# Reshaping a minibinder against an SRPBCC family protein

The binder covered a largely hydrophobic groove on an SRPBCC family protein from Flavobacteriaceae, bordered by strands on one side and helices on the other, and rich in methionines and aromatic residues. The binder had 68 residues, and its second helix lay along this groove while its first helix and a loop covered the edges.

Target sequence: MKYTTEIVVHIPLNDFIKKLNHAENMKHWQRGLLGHEFIHGTPGDIGSKMKLKYQMGKRQMELVETITHKKLPYEFHMMYDAKGMQNIQENYFEETPEGHTKWTSISEFIPSSFMLRMMTLLMPGTFKKQSKQYMQDFKNFAEKGISVSHEKT

Starting binder: SEEEAAEAALEAYLEEARKIYKFLKKLREEQPELFGGDESNNPTEEEFLNAAHAQFLFVYIQMKRFSQ

Predicted structure:
């Protein structure tokens, strides 16, 4: 299953990339990350692999992230591996004629079995909505300084 | 809170995935020709839900690597 999400963020491209880099160093949009372990290559380089551990409520998940392509400020692609499911995530950035940033996200889920493939077809369009919400949260941060911080209940 | 909302969204997603698993398992048992007839690659319920969990998380983590 492959889908595209696109937003325009009303700041210049270089400012967008600076804010994205700064936000990555803050945990308020990396929800649930328990830790990471480098397992191959040099961190941040193309071909590097990192094991990521996440927690949401009572549930934990381990993923392996591979950087597959990086040409900032224009392109940043990665691949995520979990048992039974792979995600190919391609990100493109370009400056609009108005001097803003157009962010195009292309996401593809690669299930390991036919039953898992049918799952992606039978589930509602939740993934596109969640991707759009995540991109919108970053847009709000970049344009207005609005943080999607970790909040206590 | 946003954390509670995300946790609730994950649980709702996994509950829908569990319903879909049960439907597909029954369909596969009744009409195996639709699935190619290969039993060796069929996930258990736990494996199916784990893949659904991973898929849910891929959406949330796509942005964190831009700073590296």
């Amino acid at each position: 299953m492959k889908y595209t999400t696109e937003i325009v963020v009303h700041i210049p491209l270089n400012d967008f990339i600076k804010k994205l880099n700064h936000a990555e160093n803050m945990k308020h949009w990396q929800r649930g990350l328990l830790g990471h372990e480098f397992i191959h290559g040099t961190p941040g380089d193309i071909g590097s692999k990192m094991k990521l551990k996440y927690q949401m409520g009572k549930r934990q998940m381990e993923l392996v992230e591979t950087i597959t392509h990086k040409k900032l400020p224009y392109e940043f692609h990665m691949m995520y591996d979990a048992k039974g499911m792979q995600n190919i995530q391609e990100n493109y950035f370009e400056e609009t004629p108005e001097g803003h940033t157009k962010w195009t996200s292309i996401s593809e889920f690669i299930p390991s079995s036919f039953m898992l493939r049918m799952m992606t077809l039978l589930m509602p369009g939740t993934f596109k909505k969640q991707s759009k919400q995540y991109m919108q949260d970053f847009k709000n941060f970049a344009e207005k300084g609005i943080s999607v911080s970790h909040e206590k209940t | 809170s946003e954390e509670e909302a995300a946790e609730a969204a994950l649980e709702a997603y996994l509950e829908e995935a569990r319903k879909i698993y049960k439907f597909l398992k029954k369909l596969r048992e009744e009409q195996p020709e639709l699935f190619g007839g290969d039993e060796s690659n069929n996930p258990t319920e736990e494996e199916f839900l784990n893949a659904a969990h991973a898929q849910f998380l891929f959406v949330y983590i796509q942005m964190k690597r831009f700073s590296q």

All structures and binding changes described here were computed, and none was measured in the lab. Each step was made on the baseline, the best design up to that point, and compared with it. Substitutions always refer to the binder.

## Step 1: I61V

I61, in the second helix, packed against target Y54, L63 and Y80. Given I61V, predicted binding stayed level, and the baseline was retained. Valine reached the same residues, suggesting that a slightly smaller hydrophobic side chain was sufficient.

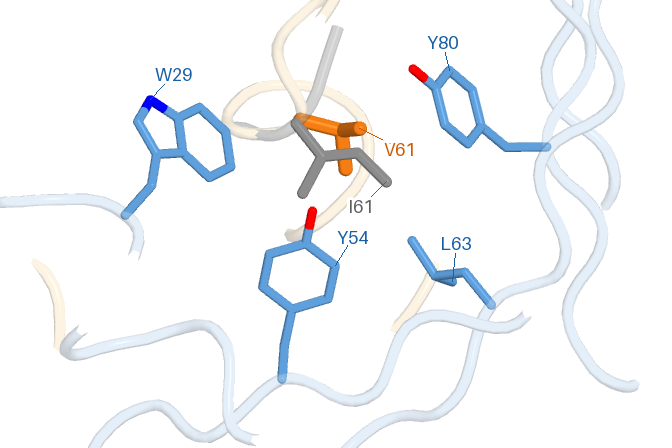
I61V beside target Y54, L63 and Y80, with the old side chain gray, the new one orange and target residues blue. The close-ups each come from a single predicted structure, whose polar contacts are dashed; the discussion ignores those that don't recur across predictions.

## Step 2: L57F

L57, a helical turn earlier, touched target Y54, M56 and M61. Against the baseline, the L57F variant was predicted to bind more weakly. Phenylalanine added target L63, but binder H53 and Q55 lost contacts with target Q60 and M85, respectively. The larger ring may have crowded the surrounding packing.

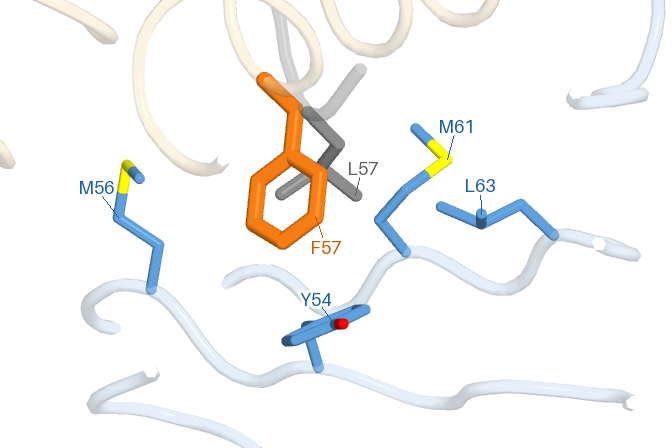
L57F with target Y54, M56, M61 and L63.

## Step 3: F58H

F58 sat among target L63, Y80, M85, Q86, N87 and F109. With F58H, the modelled binder held the target less firmly. Histidine formed a hydrogen bond to target N87 but lost L63, M85 and Q86, and the binder shifted. A smaller, polar ring probably filled this pocket poorly.

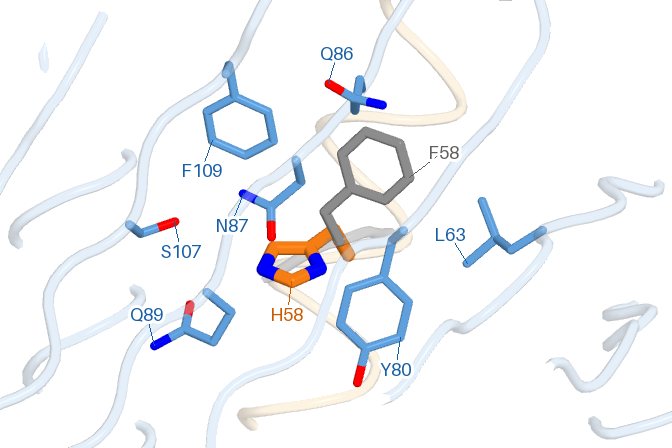
F58H among target L63, Y80, N87 and F109.

## Step 4: H53F

H53, in the second helix, lay against target R59, Q60 and M61. Predicted binding rose with H53F, which became the baseline. Phenylalanine kept those partners and added target M56. Its nonpolar ring probably suited the methionines and the hydrocarbon portion of the arginine better than histidine had.

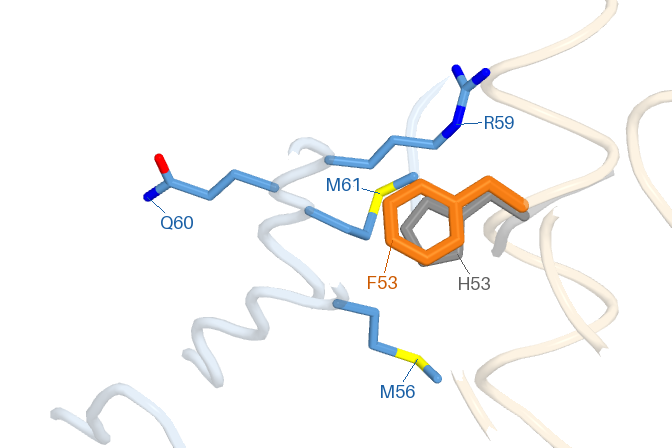
H53F with target M56, R59, Q60 and M61.

## Step 5: A6F

A6, in the first helix, only grazed target M56. The A6F variant and the baseline were predicted to bind about equally, so A6 stayed. The new ring did pack against that methionine, but extra contact at this edge apparently added little.

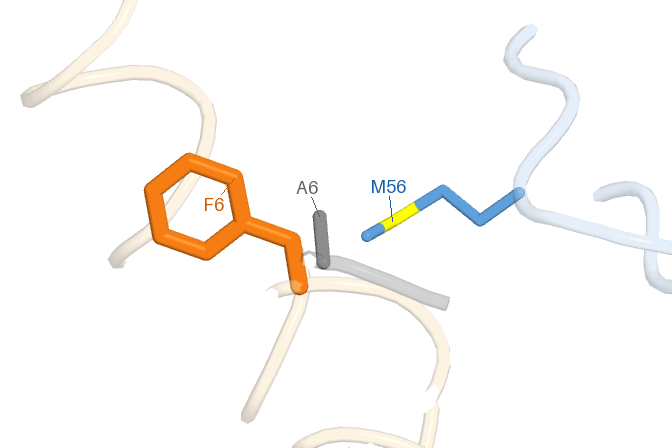
A6F next to target M56.

## Step 6: F23Q/E47Y/F58M

F23 and E47 had no steady target partners, whereas F58 occupied the pocket around target Y80 and F109. With F23Q/E47Y/F58M, the modelled binder held on about as firmly, and the baseline stood.

Q23 made no steady contact either. Y47 packed against target K83 and G84, hydrogen bonding to the latter's backbone, while M58 preserved most of the pocket contacts. Long, flexible methionine may have replaced the ring adequately, although Y47 could have masked a loss.

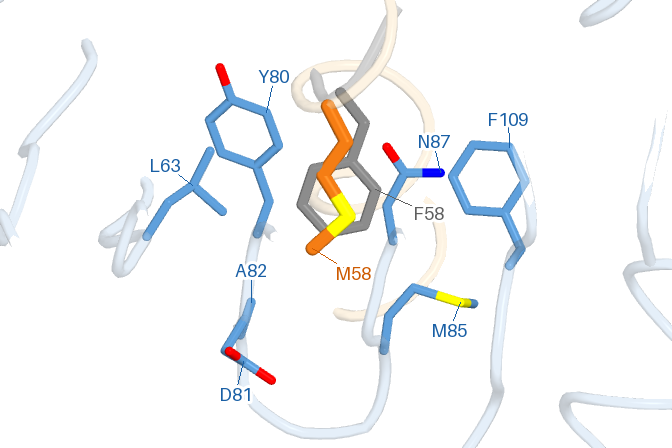
F58M among target L63, Y80, M85, N87 and F109.

## Step 7: Q55M

Q55, in the second helix, packed against target M85, F109 and F127 and hydrogen bonded to T120. Given Q55M, computed binding rose, and the substitution was carried forward. Methionine traded the hydrogen bond for packing against target T120 and kept the other partners. A nonpolar chain of similar length likely matched these oily surroundings better than an amide.

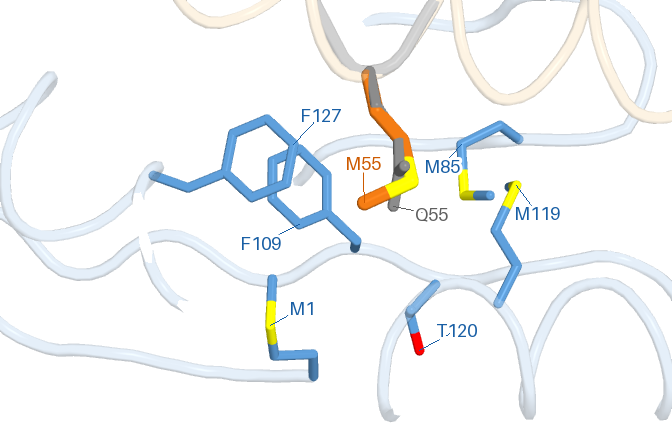
Q55M with target M85, F109, T120 and F127.

## Step 8: Q31K

Q31 lay in the loop between the helices, without a steady target contact. The Q31K variant was predicted to bind much like the baseline and was not kept. Lysine found no partner either, so its charge presumably had little influence.

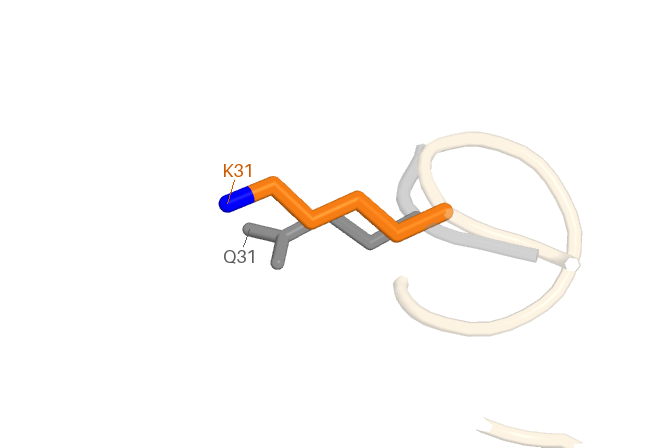
Q31K, with no target residue close enough to be drawn.

## Step 9: L34I

L34, in the same loop, brushed target F114. With L34I, the modelled binder held the target about as firmly, leaving the baseline unchanged. Isoleucine made equally slight contact, which probably explains why the different branching hardly mattered.

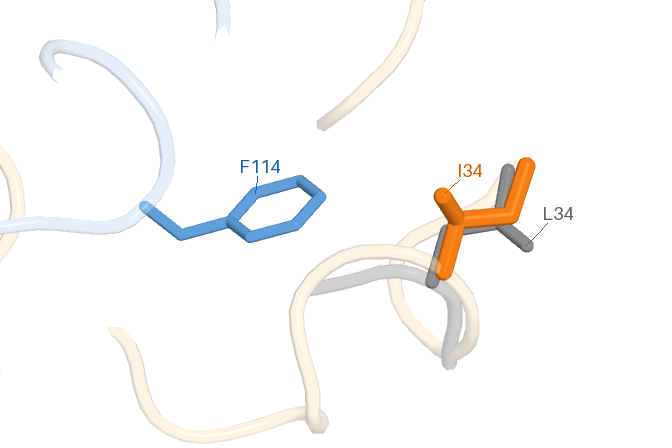
L34I near target F114.

## Step 10: L14M/N41V/F58L

L14 packed against target R59, N41 grazed target S113, and F58 filled its pocket. Predicted binding dropped with L14M/N41V/F58L. M14 and V41 kept their predecessors' contacts, but L58 lost target A82, M85 and Q86, and the binder shifted. Leucine may have lacked the reach of phenylalanine or methionine, though its effect was not isolated.

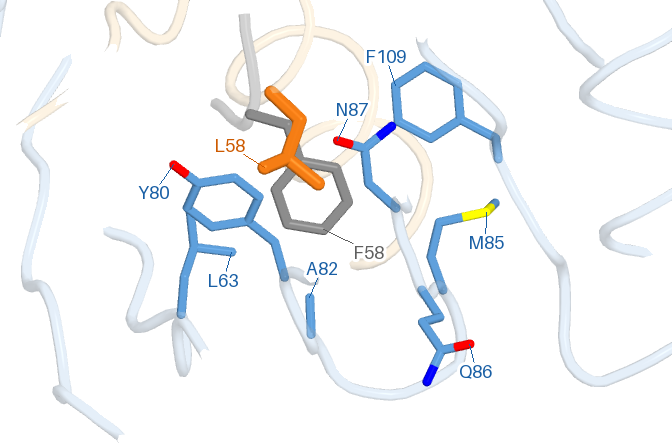
F58L among target L63, Y80, M85, N87 and F109.

## Step 11: Y13F/L34I/Q68H

Y13, in the first helix, packed against target M123 and F127; L34 brushed target F114; and the terminal Q68 touched target F141. The Y13F/L34I/Q68H variant was predicted to bind more tightly and became the baseline.

Each position kept its partners, so the contacts did not explain the gain. Since L34I alone had been neutral, the other substitutions were likelier contributors. Removing the tyrosine hydroxyl might have suited its nonpolar neighbors, or histidine might have sat better against target F141.

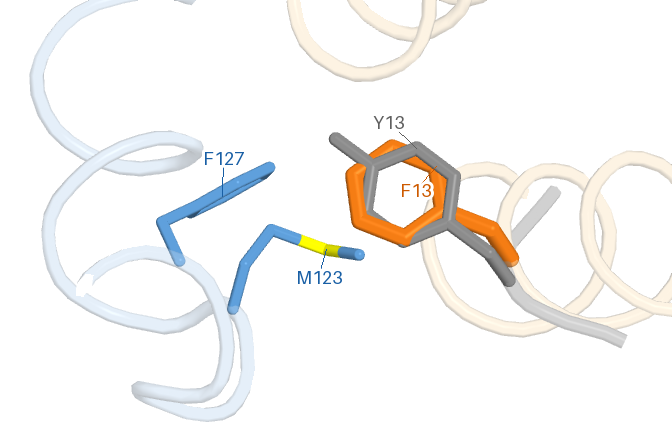
Y13F against target M123 and F127.

## Step 12: E11Q/Y21R/I61N

E11 formed a salt bridge with target R59, Y21 packed against target M115, and I61 touched target Y54 and L63. With E11Q/Y21R/I61N, the modelled binder held the target far less firmly.

Q11 lost the salt bridge, and R21 scarcely reached target M115. N61 left its hydrophobic partners for target Q30 and a hydrogen bond to the R31 backbone. Any of these losses could have contributed.

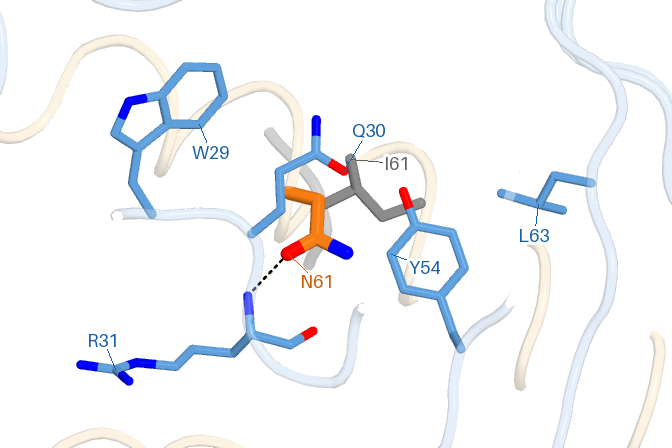
I61N with target Q30, R31, Y54 and L63.

## Step 13: E3I/A17M/I34V

E3 formed a salt bridge with target R31, A17 grazed target M119 and M123, and I34 brushed target F114. Given E3I/A17M/I34V, predicted binding stayed level, and none was adopted. I3 packed against the arginine, M17 packed against both methionines, and V34 remained marginal. These changes may have been individually small or may have cancelled out.

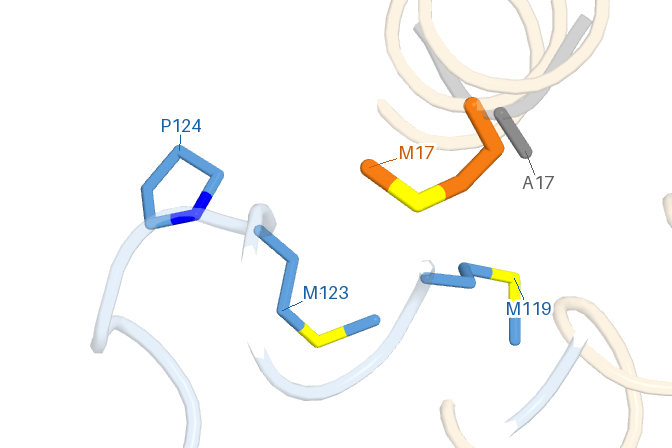
A17M beside target M119 and M123.

## Step 14: Y21M/F53M/K64T

Y21 touched target M115, F53 covered target M56, R59, Q60 and M61, and K64 packed against target Q30. The Y21M/F53M/K64T variant was predicted to bind far more weakly than the baseline.

M21 had no steady contact, M53 lost target Q60, and T64 only just reached target Q30. The binder also shifted. Losing packing at several separate sites probably unsettled it, but no single substitution could be blamed.

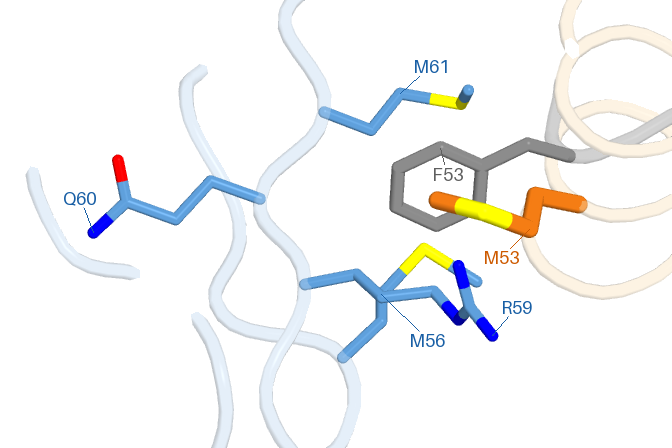
F53M with target M56, R59, Q60 and M61.

## Step 15: M55H

M55 packed against target M85, F109, T120 and F127. With M55H, the modelled binder held the target much less firmly. Histidine lost target T120, and binder V59 lost target F127. As the comparison with glutamine had suggested, this site seemed to prefer a flexible, nonpolar chain, and histidine was both rigid and polar.

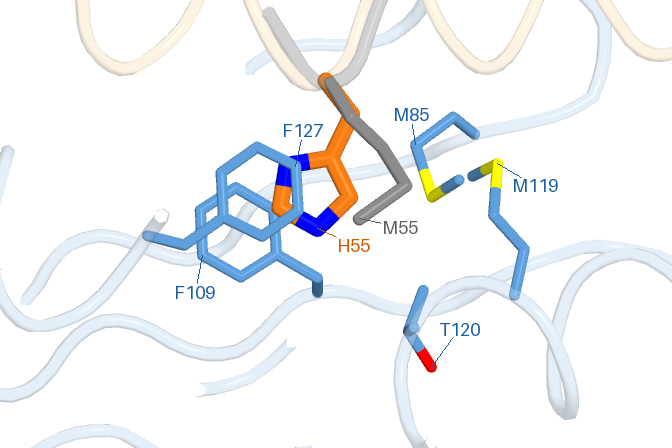
M55H among target M85, F109, T120 and F127.

## Step 16: A6G/E47V/I61N

A6 and E47 grazed target M56 and K83, respectively, while I61 packed against target Y54 and L63. Computed binding dropped sharply with A6G/E47V/I61N.

G6 remained marginal, V47 packed against target K83, and the binder shifted. N61 again left its hydrophobic partners for target Q30 and the R31 backbone. Its presence in both this variant and that of step 12 made it a likely culprit, though it was never tried alone, and glycine might also have loosened the first helix.

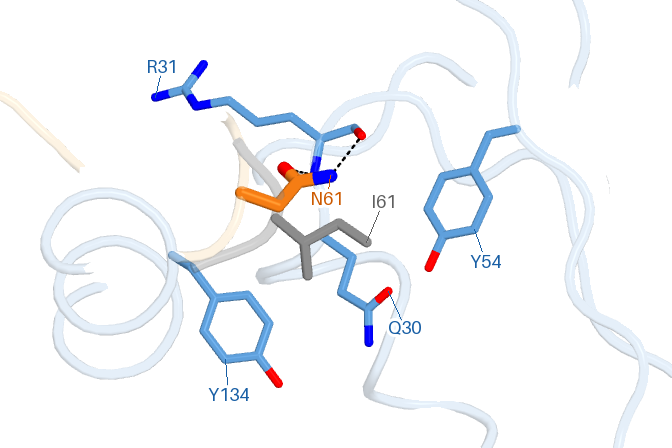
I61N near target Q30, R31 and Y54, with the old binder laid onto the new pose.

## Step 17: E3Q

E3, near the start of the first helix, formed a salt bridge with target R31. The E3Q variant and the baseline were predicted to bind alike, so E3 stayed. Glutamine packed against the arginine without pairing charges. Together with step 13, this suggested that the salt bridge was dispensable.

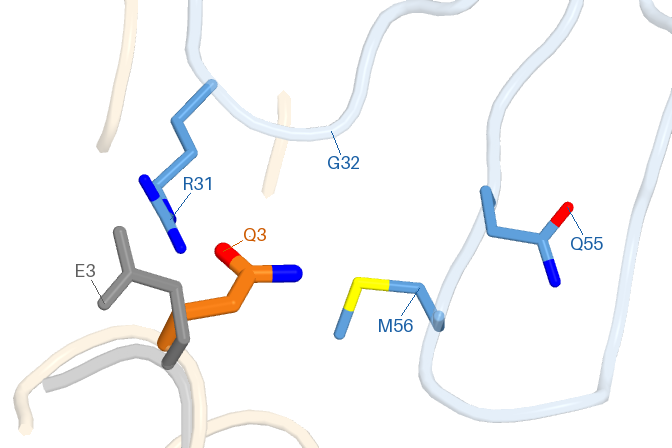
E3Q beside target R31.

## Step 18: A51L

A51, in the second helix, sat against target M85 and L116. With A51L, the modelled binder held the target far less firmly. Leucine added target G84, while binder P43 lost target L116. The space was probably too tight for a larger side chain, despite the added contact.

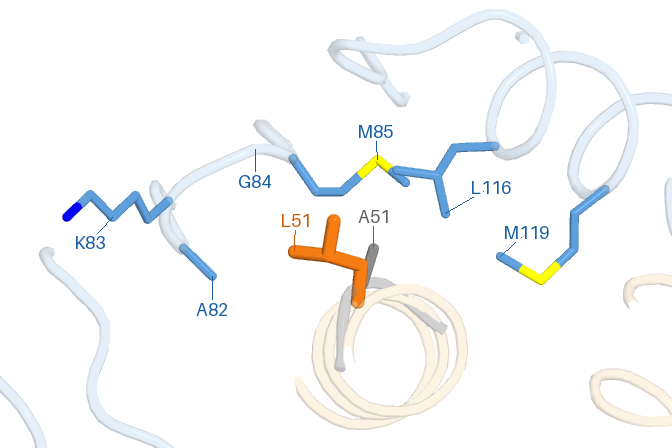
A51L with target G84, M85 and L116.

## Step 19: Y60F

Y60, in the second helix, packed against target M56. Given Y60F, predicted binding dropped, and the baseline stood. Phenylalanine kept that contact, but binder Q62 switched its hydrogen bond from target Y80 to Q89, and binder R65 lost its salt bridge with target E65. The contacts did not explain why removing the hydroxyl had these effects.

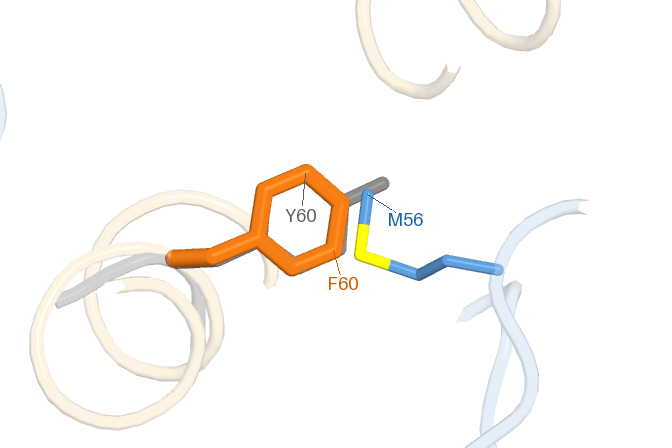
Y60F against target M56.

## The resulting design

The best design was the baseline from step 11, carrying Y13F/L34I/H53F/Q55M/Q68H. It was predicted to bind far better than the starting binder, and its interface was modelled with confidence.

Final binder: SEEEAAEAALEAFLEEARKIYKFLKKLREEQPEIFGGDESNNPTEEEFLNAAFAMFLFVYIQMKRFSH

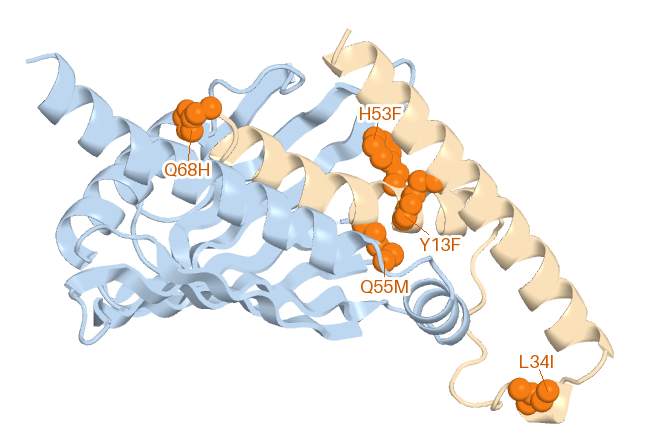
The whole final complex, with the target pale blue, the binder pale orange and side chains that differ from the start as orange spheres.

## What the predictions favored for this target

The predictions favored closely fitted hydrophobic side chains along the binder's second helix. Position 53 did best with phenylalanine over target M56, R59 and M61, and position 55 with methionine between target M85, F109 and F127. Position 58 suited phenylalanine, or possibly methionine, in the pocket around target Y80. Position 61 accepted isoleucine or valine against target Y54 and L63. Histidine at 55 or 58, and probably asparagine at 61, were choices to avoid.

Size mattered as well as chemistry. The predictions preferred alanine to leucine at binder position 51 and leucine to phenylalanine at 57, although the larger residues touched more of the target. They also preferred tyrosine to phenylalanine at 60.

Around this core, the best design placed F13 against target M123 and F127, Y21 against target M115, and H68 against target F141, though their individual contributions remained unresolved. Binder positions 3, 6, 31 and 34 tolerated substitutions, but changing them alone brought no predicted gain.